Scientist: The target is a bifunctional (p)ppGpp synthetase/guanosine-3',5'-bis(diphosphate) 3'-pyrophosphohydrolase from Pseudomonadota, possibly just one domain: VQWGEELNRRFDCRIRLLINNEKGILARVAAEIGESDGNITYVGMDEDDENMMTQLRFTIQVKDRVHLAHLIRNLRRVAGVNRVERERS

The starting binder is a nanobody, numbered sequentially along its chain: QVQLQESGGGVVGPGGSLRLACAFSGRTFEITQLAWFRQTPGEERDFVAAIFYRFDFTSYGDFVEGRFTITRDNAKNTVNLQMNFLKPEDTADYYCAAYDHRVGGGEPYYWGQGTQVTVSS

Structure prediction before any mutation:
Amino acid sequence: VQWGEELNRRFDCRIRLLINNEKGILARVAAEIGESDGNITYVGMDEDDENMMTQLRFTIQVKDRVHLAHLIRNLRRVAGVNRVERERS
Amino acid sequence: QVQLQESGGGVVGPGGSLRLACAFSGRTFEITQLAWFRQTPGEERDFVAAIFYRFDFTSYGDFVEGRFTITRDNAKNTVNLQMNFLKPEDTADYYCAAYDHRVGGGEPYYWGQGTQVTVSS
Repeated sequence: VQWGEELNRRFDCRIRLLINNEKGILARVAAEIGESDGNITYVGMDEDDENMMTQLRFTIQVKDRVHLAHLIRNLRRVAGVNRVERERS
Repeated sequence: QVQLQESGGGVVGPGGSLRLACAFSGRTFEITQLAWFRQTPGEERDFVAAIFYRFDFTSYGDFVEGRFTITRDNAKNTVNLQMNFLKPEDTADYYCAAYDHRVGGGEPYYWGQGTQVTVSS
């Protein structure tokens, strides 16, 4: 629901990415979030050597749901990113 | 456990500068992310800046507009927030916060007591 009087206030969203285990992937993902105008407040990483995949979790500040959708779309285009999902926690 | 203590707050005129410090102690080797938040009475805490040691990058809230810089001093176990070109809107209590990745959730778990910054017009 809208709060009206805080139109410029961002809100926190959590996203989860499944990425290849390769050098520089985290830097590329973080750079894309910043270029897409997201503010990263938290990053977590769960490594799984057996699957050659890494799970990244971010808490990011975004302006609205449209902004989040664009950011997610941009992240899906990053080389080595296999999946991007919003967490509903 | 992790303990956080802020210092460096005070009163300054518009356009002035302040340097906040957050000293952390306890299980400091597990601290990989630290953030600054601020709060005015009656409002929720607002994100100011974060530093992510393991990943060698920083992030800032929109209102910072390039005026603040977060840095770490490894020798002193402190994280500093250099605040330049201060505006009356920056008046707030500033809090240092740390995460505990064992708890999950992606929200700060440890908080300092806060340090007051007042920018008087």

Where does it sit?

Colleague: Across the target's strand from N39 to V43, a helix carrying L26 and A30, and further strands bearing R14 and R57. Binder Q33 in CDR1, F52 in CDR2 and Y99 in CDR3 gather around target Y42. All structures and binding changes here are a model's predictions, not observations. Swaps are always in the binder, and the residues they contact belong to the target.

Scientist: The first round is F52L+F55W+Y99N+G106S. In CDR2, F52 covers I40 through V43, and F55 touches L26, V43 and M45. In CDR3, Y99 lies against Y42 and hydrogen-bonds to T41's backbone, while G106's backbone bonds to T59.

Colleague: That is a far poorer predicted binder, with no reliable placement on the target. Disturbing three aromatic contacts at once may be too much. The starting design remains the baseline.

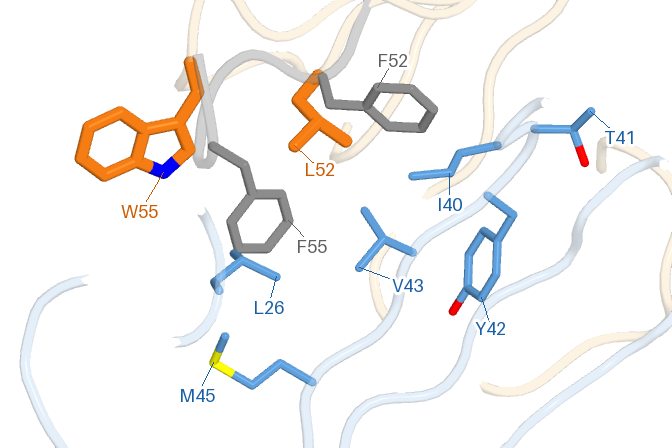
F55W and F52L overlaid on the earlier pose near target L26 and Y42, with old side chains gray, new ones orange and target residues blue. Dashes in these pictures mark polar contacts in a single prediction; the text follows the consensus of the predictions, so the two can differ.

Scientist: What about G106W alone, replacing the glycine that bonds to T59?

Colleague: The predicted effect is positive, and this becomes the baseline. The tryptophan lies against R14, R16, Y42, R57, F58 and E87. Its broad ring probably covers surface that glycine leaves bare, and arginine side chains make good partners for aromatic faces.

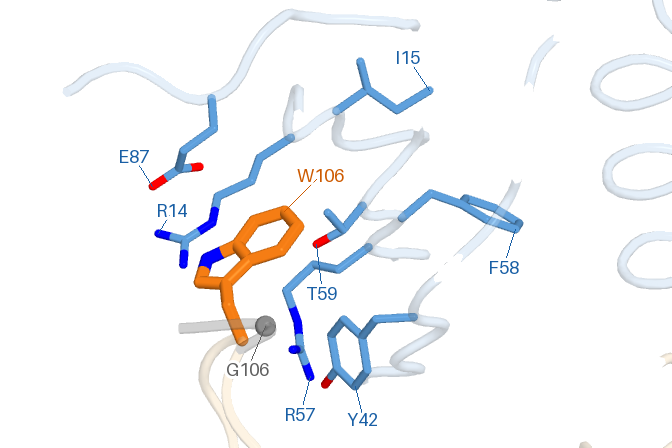
G106W among target R14, Y42, R57, F58 and E87.

Scientist: Next is R54L+F57Y+G105S+E107D. In CDR2, R54 has no lasting contact and F57 rests on I40. In CDR3, G105's backbone bonds to Y42 and target R57, and E107 forms a salt bridge with R14.

Colleague: It is a better predicted binder, so all four carry forward. L54 reaches L26, and Y57 adds a hydrogen bond to I40's backbone, while S105 and D107 preserve their predecessors' contacts. The added hydrophobic contact and bond may both help, but neither is tested separately.

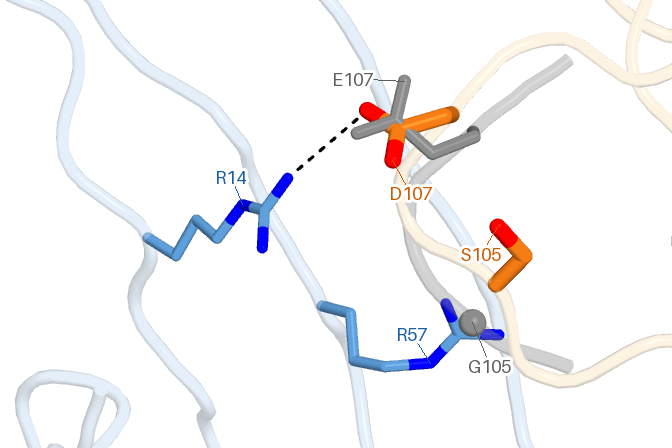
G105S and E107D beside target R14 and R57.

Scientist: And L54G+F55L+G104K+W106P? L54 touches L26, F55 touches L26, A30 and V43, CDR3's G104 grazes target R57, and W106 fills its patch around R14.

Colleague: The predicted effect is strongly negative. G54 loses L26, L55 reaches only L26 and A27, and K104 merely brushes the target. P106 retains just R14 and Y42, and binder D107 loses its salt bridge. The smaller side chains at 54, 55 and 106 probably bury too little surface.

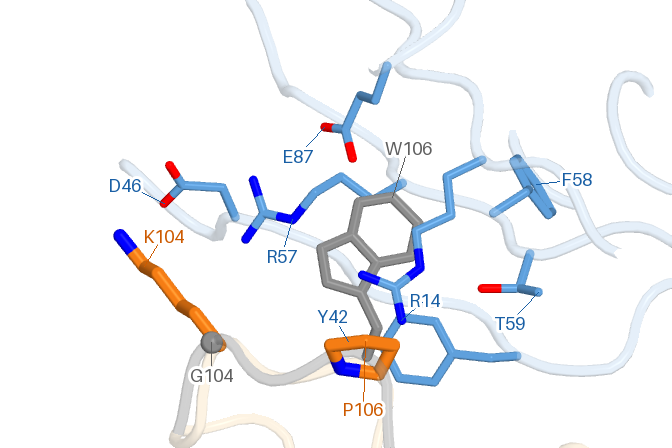
W106P and G104K near target R14, Y42, D46 and R57.

Scientist: How does L54V+F55M+S59K+W106M fare? L54 and F55 share L26, CDR2's S59 bonds to I40's backbone, and W106 spans R14 to E87.

Colleague: It is a much poorer predicted binder, without a dependable pose. Flexible methionines may substitute badly for flat rings, and lysine may crowd the serine's place.

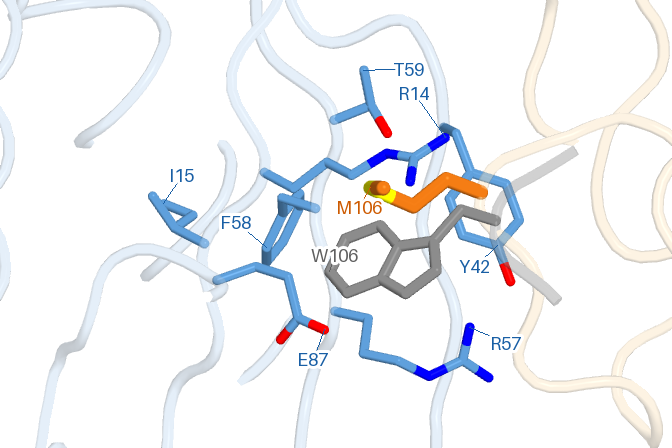
W106M overlaid on the earlier pose near target R14, R57 and F58.

Scientist: What does R102K do? That CDR3 arginine has no persistent contact.

Colleague: Its predicted effect is negative, so the baseline stands. K102 skims target R57, binder Q33 gains a bond to T41's backbone, and W106 loses R16. The charge is unchanged, and these small shifts don't clearly explain the result.

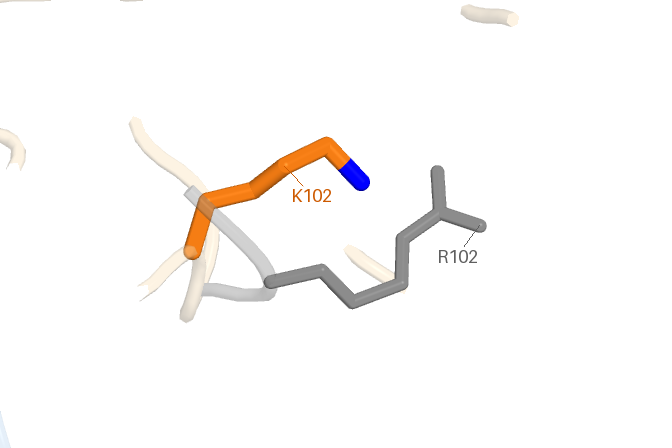
R102K, with no target residue close enough to draw.

Scientist: Then L54F+F55Y+S59L+W106T? Again, L54 and F55 meet L26, S59 bonds to I40, and W106 covers the R14 patch.

Colleague: A far poorer predicted binder results, and its position is uncertain. Leucine cannot make serine's side-chain bond, and threonine is much smaller than tryptophan. Either could matter.

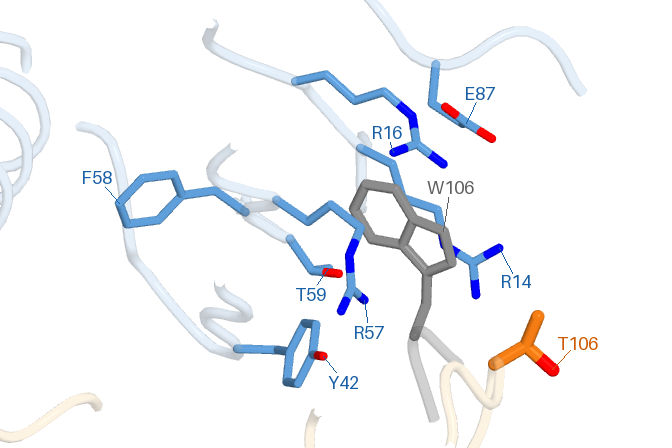
W106T overlaid on the earlier pose near target R14, R16 and R57.

Scientist: Consider Y57W+Y99K+G104D+W106F. Y57 packs against and bonds to I40, Y99 rests on Y42, G104 grazes target R57, and W106 lies between R14 and its neighbors.

Colleague: The predicted effect is sharply negative, with no trustworthy pose. Keeping rings at 57 and 106 isn't enough in this combination, though the two new charges could equally be responsible.

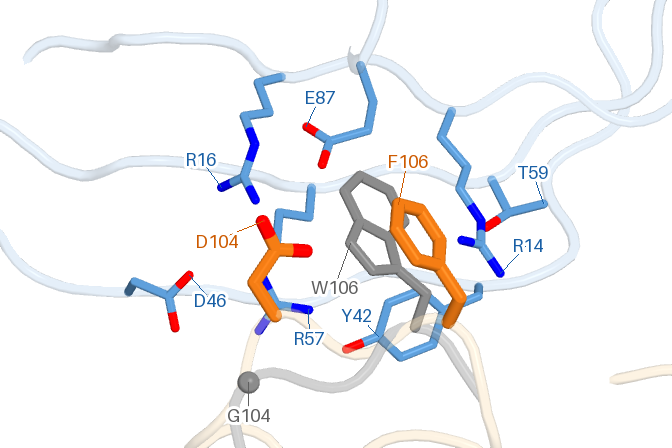
W106F and G104D overlaid on the earlier pose near target R14, D46 and R57.

Scientist: What of Q33E+F52Y+L54M+F55L? Q33 touches Y42 and bonds to V43's backbone, F52 covers that strand, and L54 and F55 meet L26.

Colleague: This is a much poorer predicted binder that finds no settled position. Glutamate lacks glutamine's hydrogen-bond donor, and a hydroxyl at 52 may fit badly against the strand, but the causes can't be separated.

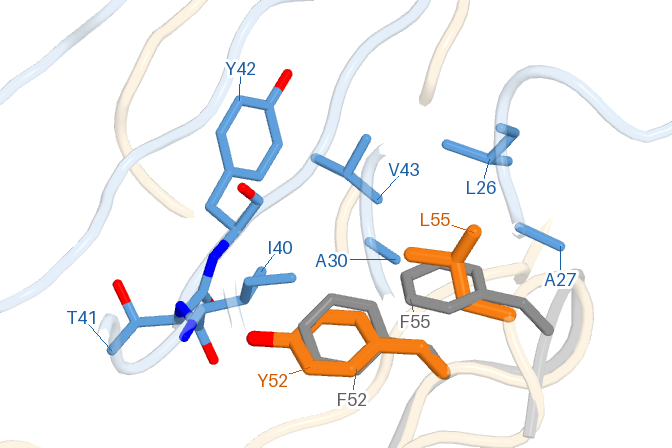
F52Y and F55L overlaid on the earlier pose near target L26, I40 and V43.

Scientist: And H101S, at a CDR3 histidine with no regular target contact?

Colleague: The predicted effect is roughly neutral, and the baseline keeps histidine. Serine makes no regular contact either, so this side chain probably contributes little.

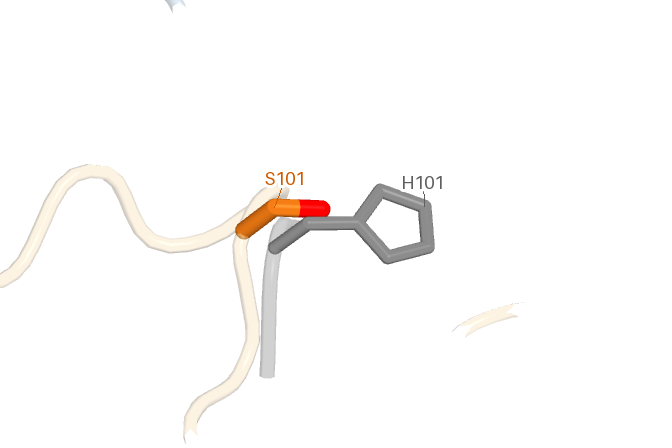
H101S, with no target residue near enough to show.

Scientist: How about Y57R, replacing the tyrosine that rests on I40 and bonds to its backbone?

Colleague: That makes a poorer predicted binder. Arginine only brushes A30, A31 and G34, both I40 contacts disappear, and binder D62 loses its bond to R10's backbone. This largely nonpolar spot seems to suit a ring better than a flexible, charged chain.

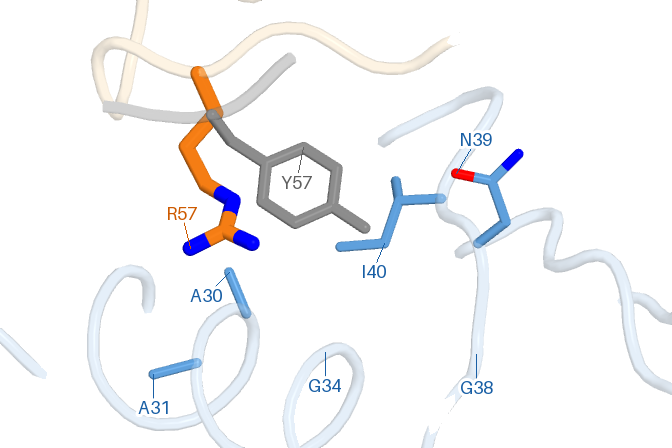
Y57R near target A30, A31, G34 and I40.

Scientist: Suppose it's Y57R+Y99A+G104K+W106P. The old residues touch I40, Y42, target R57 and the R14 patch, respectively.

Colleague: The predicted effect is heavily negative, and no credible pose emerges. Y57R is already unfavorable alone, and losing the tryptophan plausibly compounds it.

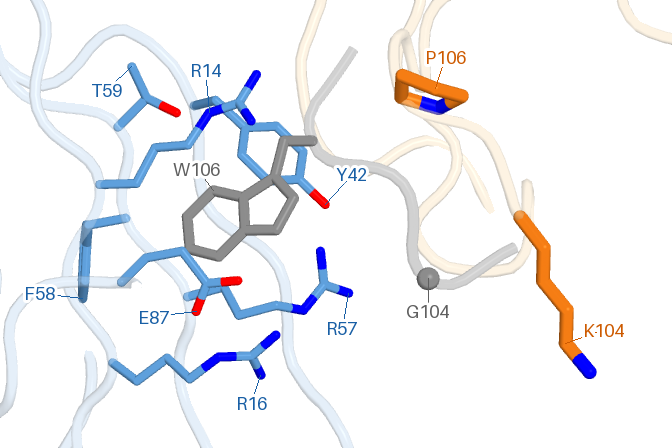
W106P and G104K overlaid on the earlier pose near target R14, Y42 and R57.

Scientist: Next comes L54I+S59F+G104S+D107Y. L54 touches L26, S59 bonds to I40, G104 skims target R57, and D107 pairs with R14.

Colleague: It is a far poorer predicted binder, with no reliable placement even though W106 stays. Bulky rings replace two small polar residues, likely sacrificing both a hydrogen bond and a salt bridge.

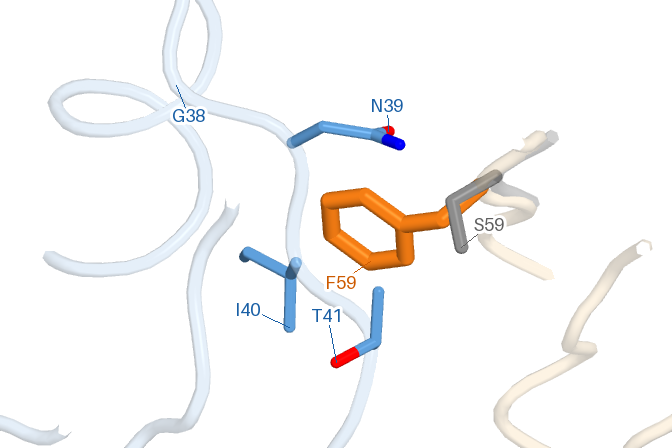
S59F overlaid on the earlier pose beside target N39, I40 and T41.

Scientist: And L54G+Y57F+Y99A+W106P? Those positions currently meet L26, I40, Y42 and the R14 patch, in that order.

Colleague: The predicted effect is strongly negative, and the binder shifts. G54 loses L26, while F57 touches A30 and I40 without a hydrogen bond, and A99 still meets Y42. P106 only grazes R14, and neighboring S105 loses both backbone bonds, suggesting that CDR3 has lost its anchor.

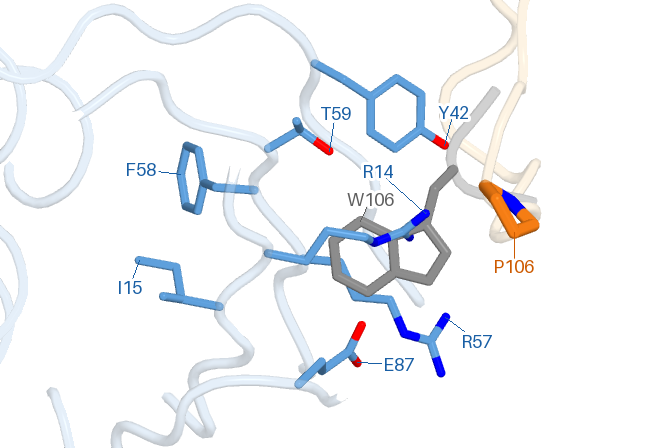
W106P near target R14, Y42, R57 and F58.

Scientist: What happens with Y53F+L54R+Y99A+R102K? CDR2's Y53 and CDR3's R102 have no lasting contacts, L54 touches L26, and Y99 rests on Y42.

Colleague: This is a better predicted binder and the new baseline. The pose shifts: A99 keeps Y42, K102's backbone bonds to target R57, and binder Y57 moves its bond from I40 to A30's backbone. Framework F47 gains Q61, while F53 and R54 make no lasting contact. R102K is unfavorable alone, so the gain probably depends on the combination, perhaps with the smaller alanine letting the binder reseat.

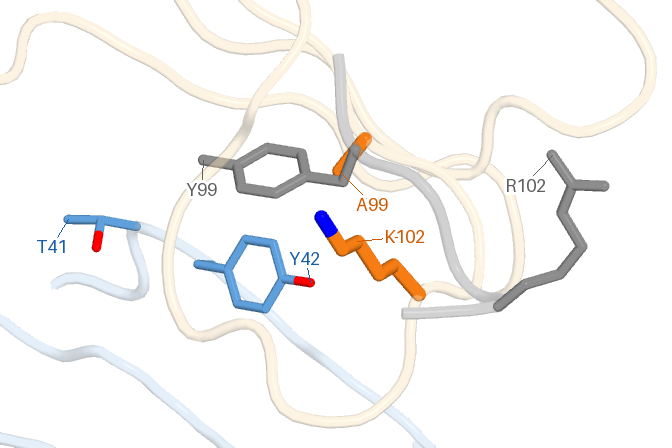
Y99A and R102K, with target T41 and Y42.

Scientist: Now Q33V alone? The glutamine lies against Y42 and bonds to V43's backbone.

Colleague: The predicted effect is severely negative, leaving no dependable pose. Valine is shorter and has no polar group, so the glutamine's reach and hydrogen bond probably help position the binder on this strand.

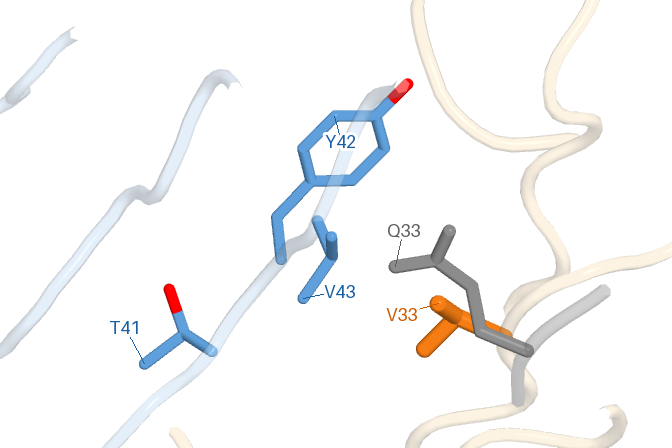
Q33V overlaid on the earlier pose beside target T41, Y42 and V43.

Scientist: What about F55L+Y57T+K102E+P108Y? F55 touches L26, A27, A30 and V43, Y57 meets A30 and I40, K102's backbone bonds to target R57, and CDR3's P108 rests on Y42.

Colleague: That is a much poorer predicted binder, with its placement unresolved. Removing both rings facing the helix may be costly, though the CDR3 swaps could contribute.

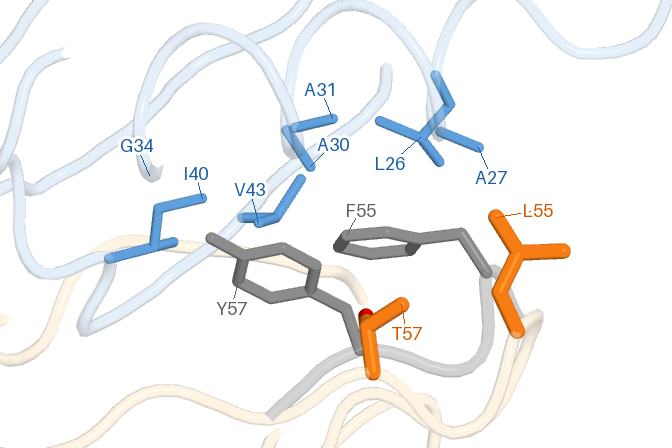
Y57T and F55L overlaid on the earlier pose near target L26, A30 and I40.

Scientist: And F52W+F55L+Y57M+S105R? F52 covers I40 through V43, F55 and Y57 meet the helix at A30, and S105's backbone bonds to target R57.

Colleague: The predicted effect is very negative, again without a convincing pose. CDR2's aromatic cluster is reshaped, and a new arginine beside the target's arginines may add repulsion.

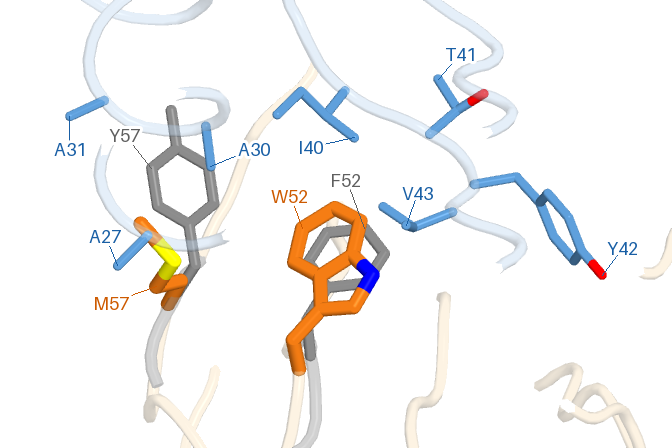
F52W and Y57M overlaid on the earlier pose near target A30, I40 and Y42.

Scientist: How does A50V+F52I+A99L+D100L do? CDR2's A50 skims I40 and T41, F52 covers I40 through V43, A99 touches Y42, and CDR3's D100 grazes it.

Colleague: It is a far poorer predicted binder, in a shifted pose. V50 and L99 add no partners, L100 has none, and I52 retains only V43. Binder F55 and Y57 also lose contacts. CDR3 gains bonds to target D46 and E87, but these apparently can't offset the loosened CDR2.

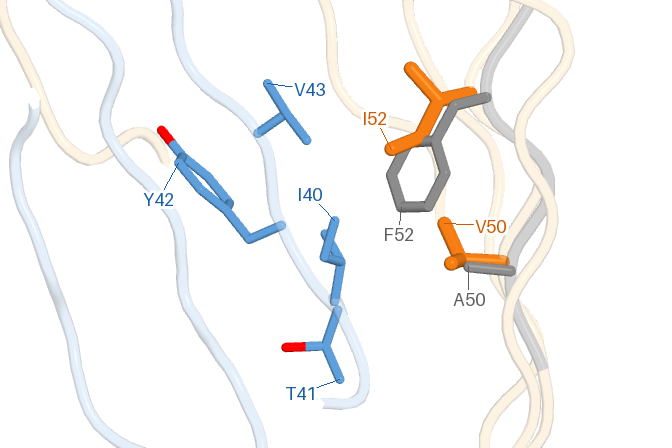
F52I and A50V beside target I40, T41, Y42 and V43.

Scientist: Which design is best overall?

Colleague: The baseline carrying Y53F+F57Y+Y99A+R102K+G105S+G106W+E107D, with position 54 back to arginine. It is a far better predicted binder than the start, and its modelled interface is confident: QVQLQESGGGVVGPGGSLRLACAFSGRTFEITQLAWFRQTPGEERDFVAAIFFRFDYTSYGDFVEGRFTITRDNAKNTVNLQMNFLKPEDTADYYCAAADHKVGSWDPYYWGQGTQVTVSS

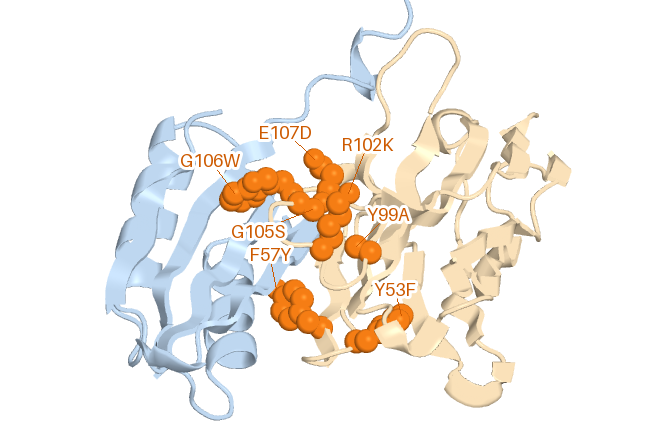
The whole final complex, with the target pale blue, the binder pale orange and side chains differing from the start as orange spheres.

Scientist: So what does this target want from a binder?

Colleague: The predictions favor tryptophan at binder 106, against target R14, R16, R57 and F58, and glutamine at 33, bonding to V43's backbone. An aromatic ring at 57 suits A30 and I40, with tyrosine adding a hydrogen bond. Single swaps support those three positions.

Less directly, they favor phenylalanines at 52 and 55 for the strand and helix, a small polar serine at 59 for I40's backbone, and an acidic residue at 107 for R14. Position 99 can be as small as alanine in the right company, and 101 tolerates serine.

They disfavor valine at 33 and arginine at 57. Shrinking 106, replacing the rings at 52 or 55, and adding bulk at 59 also look best avoided, although that evidence comes only from combined swaps.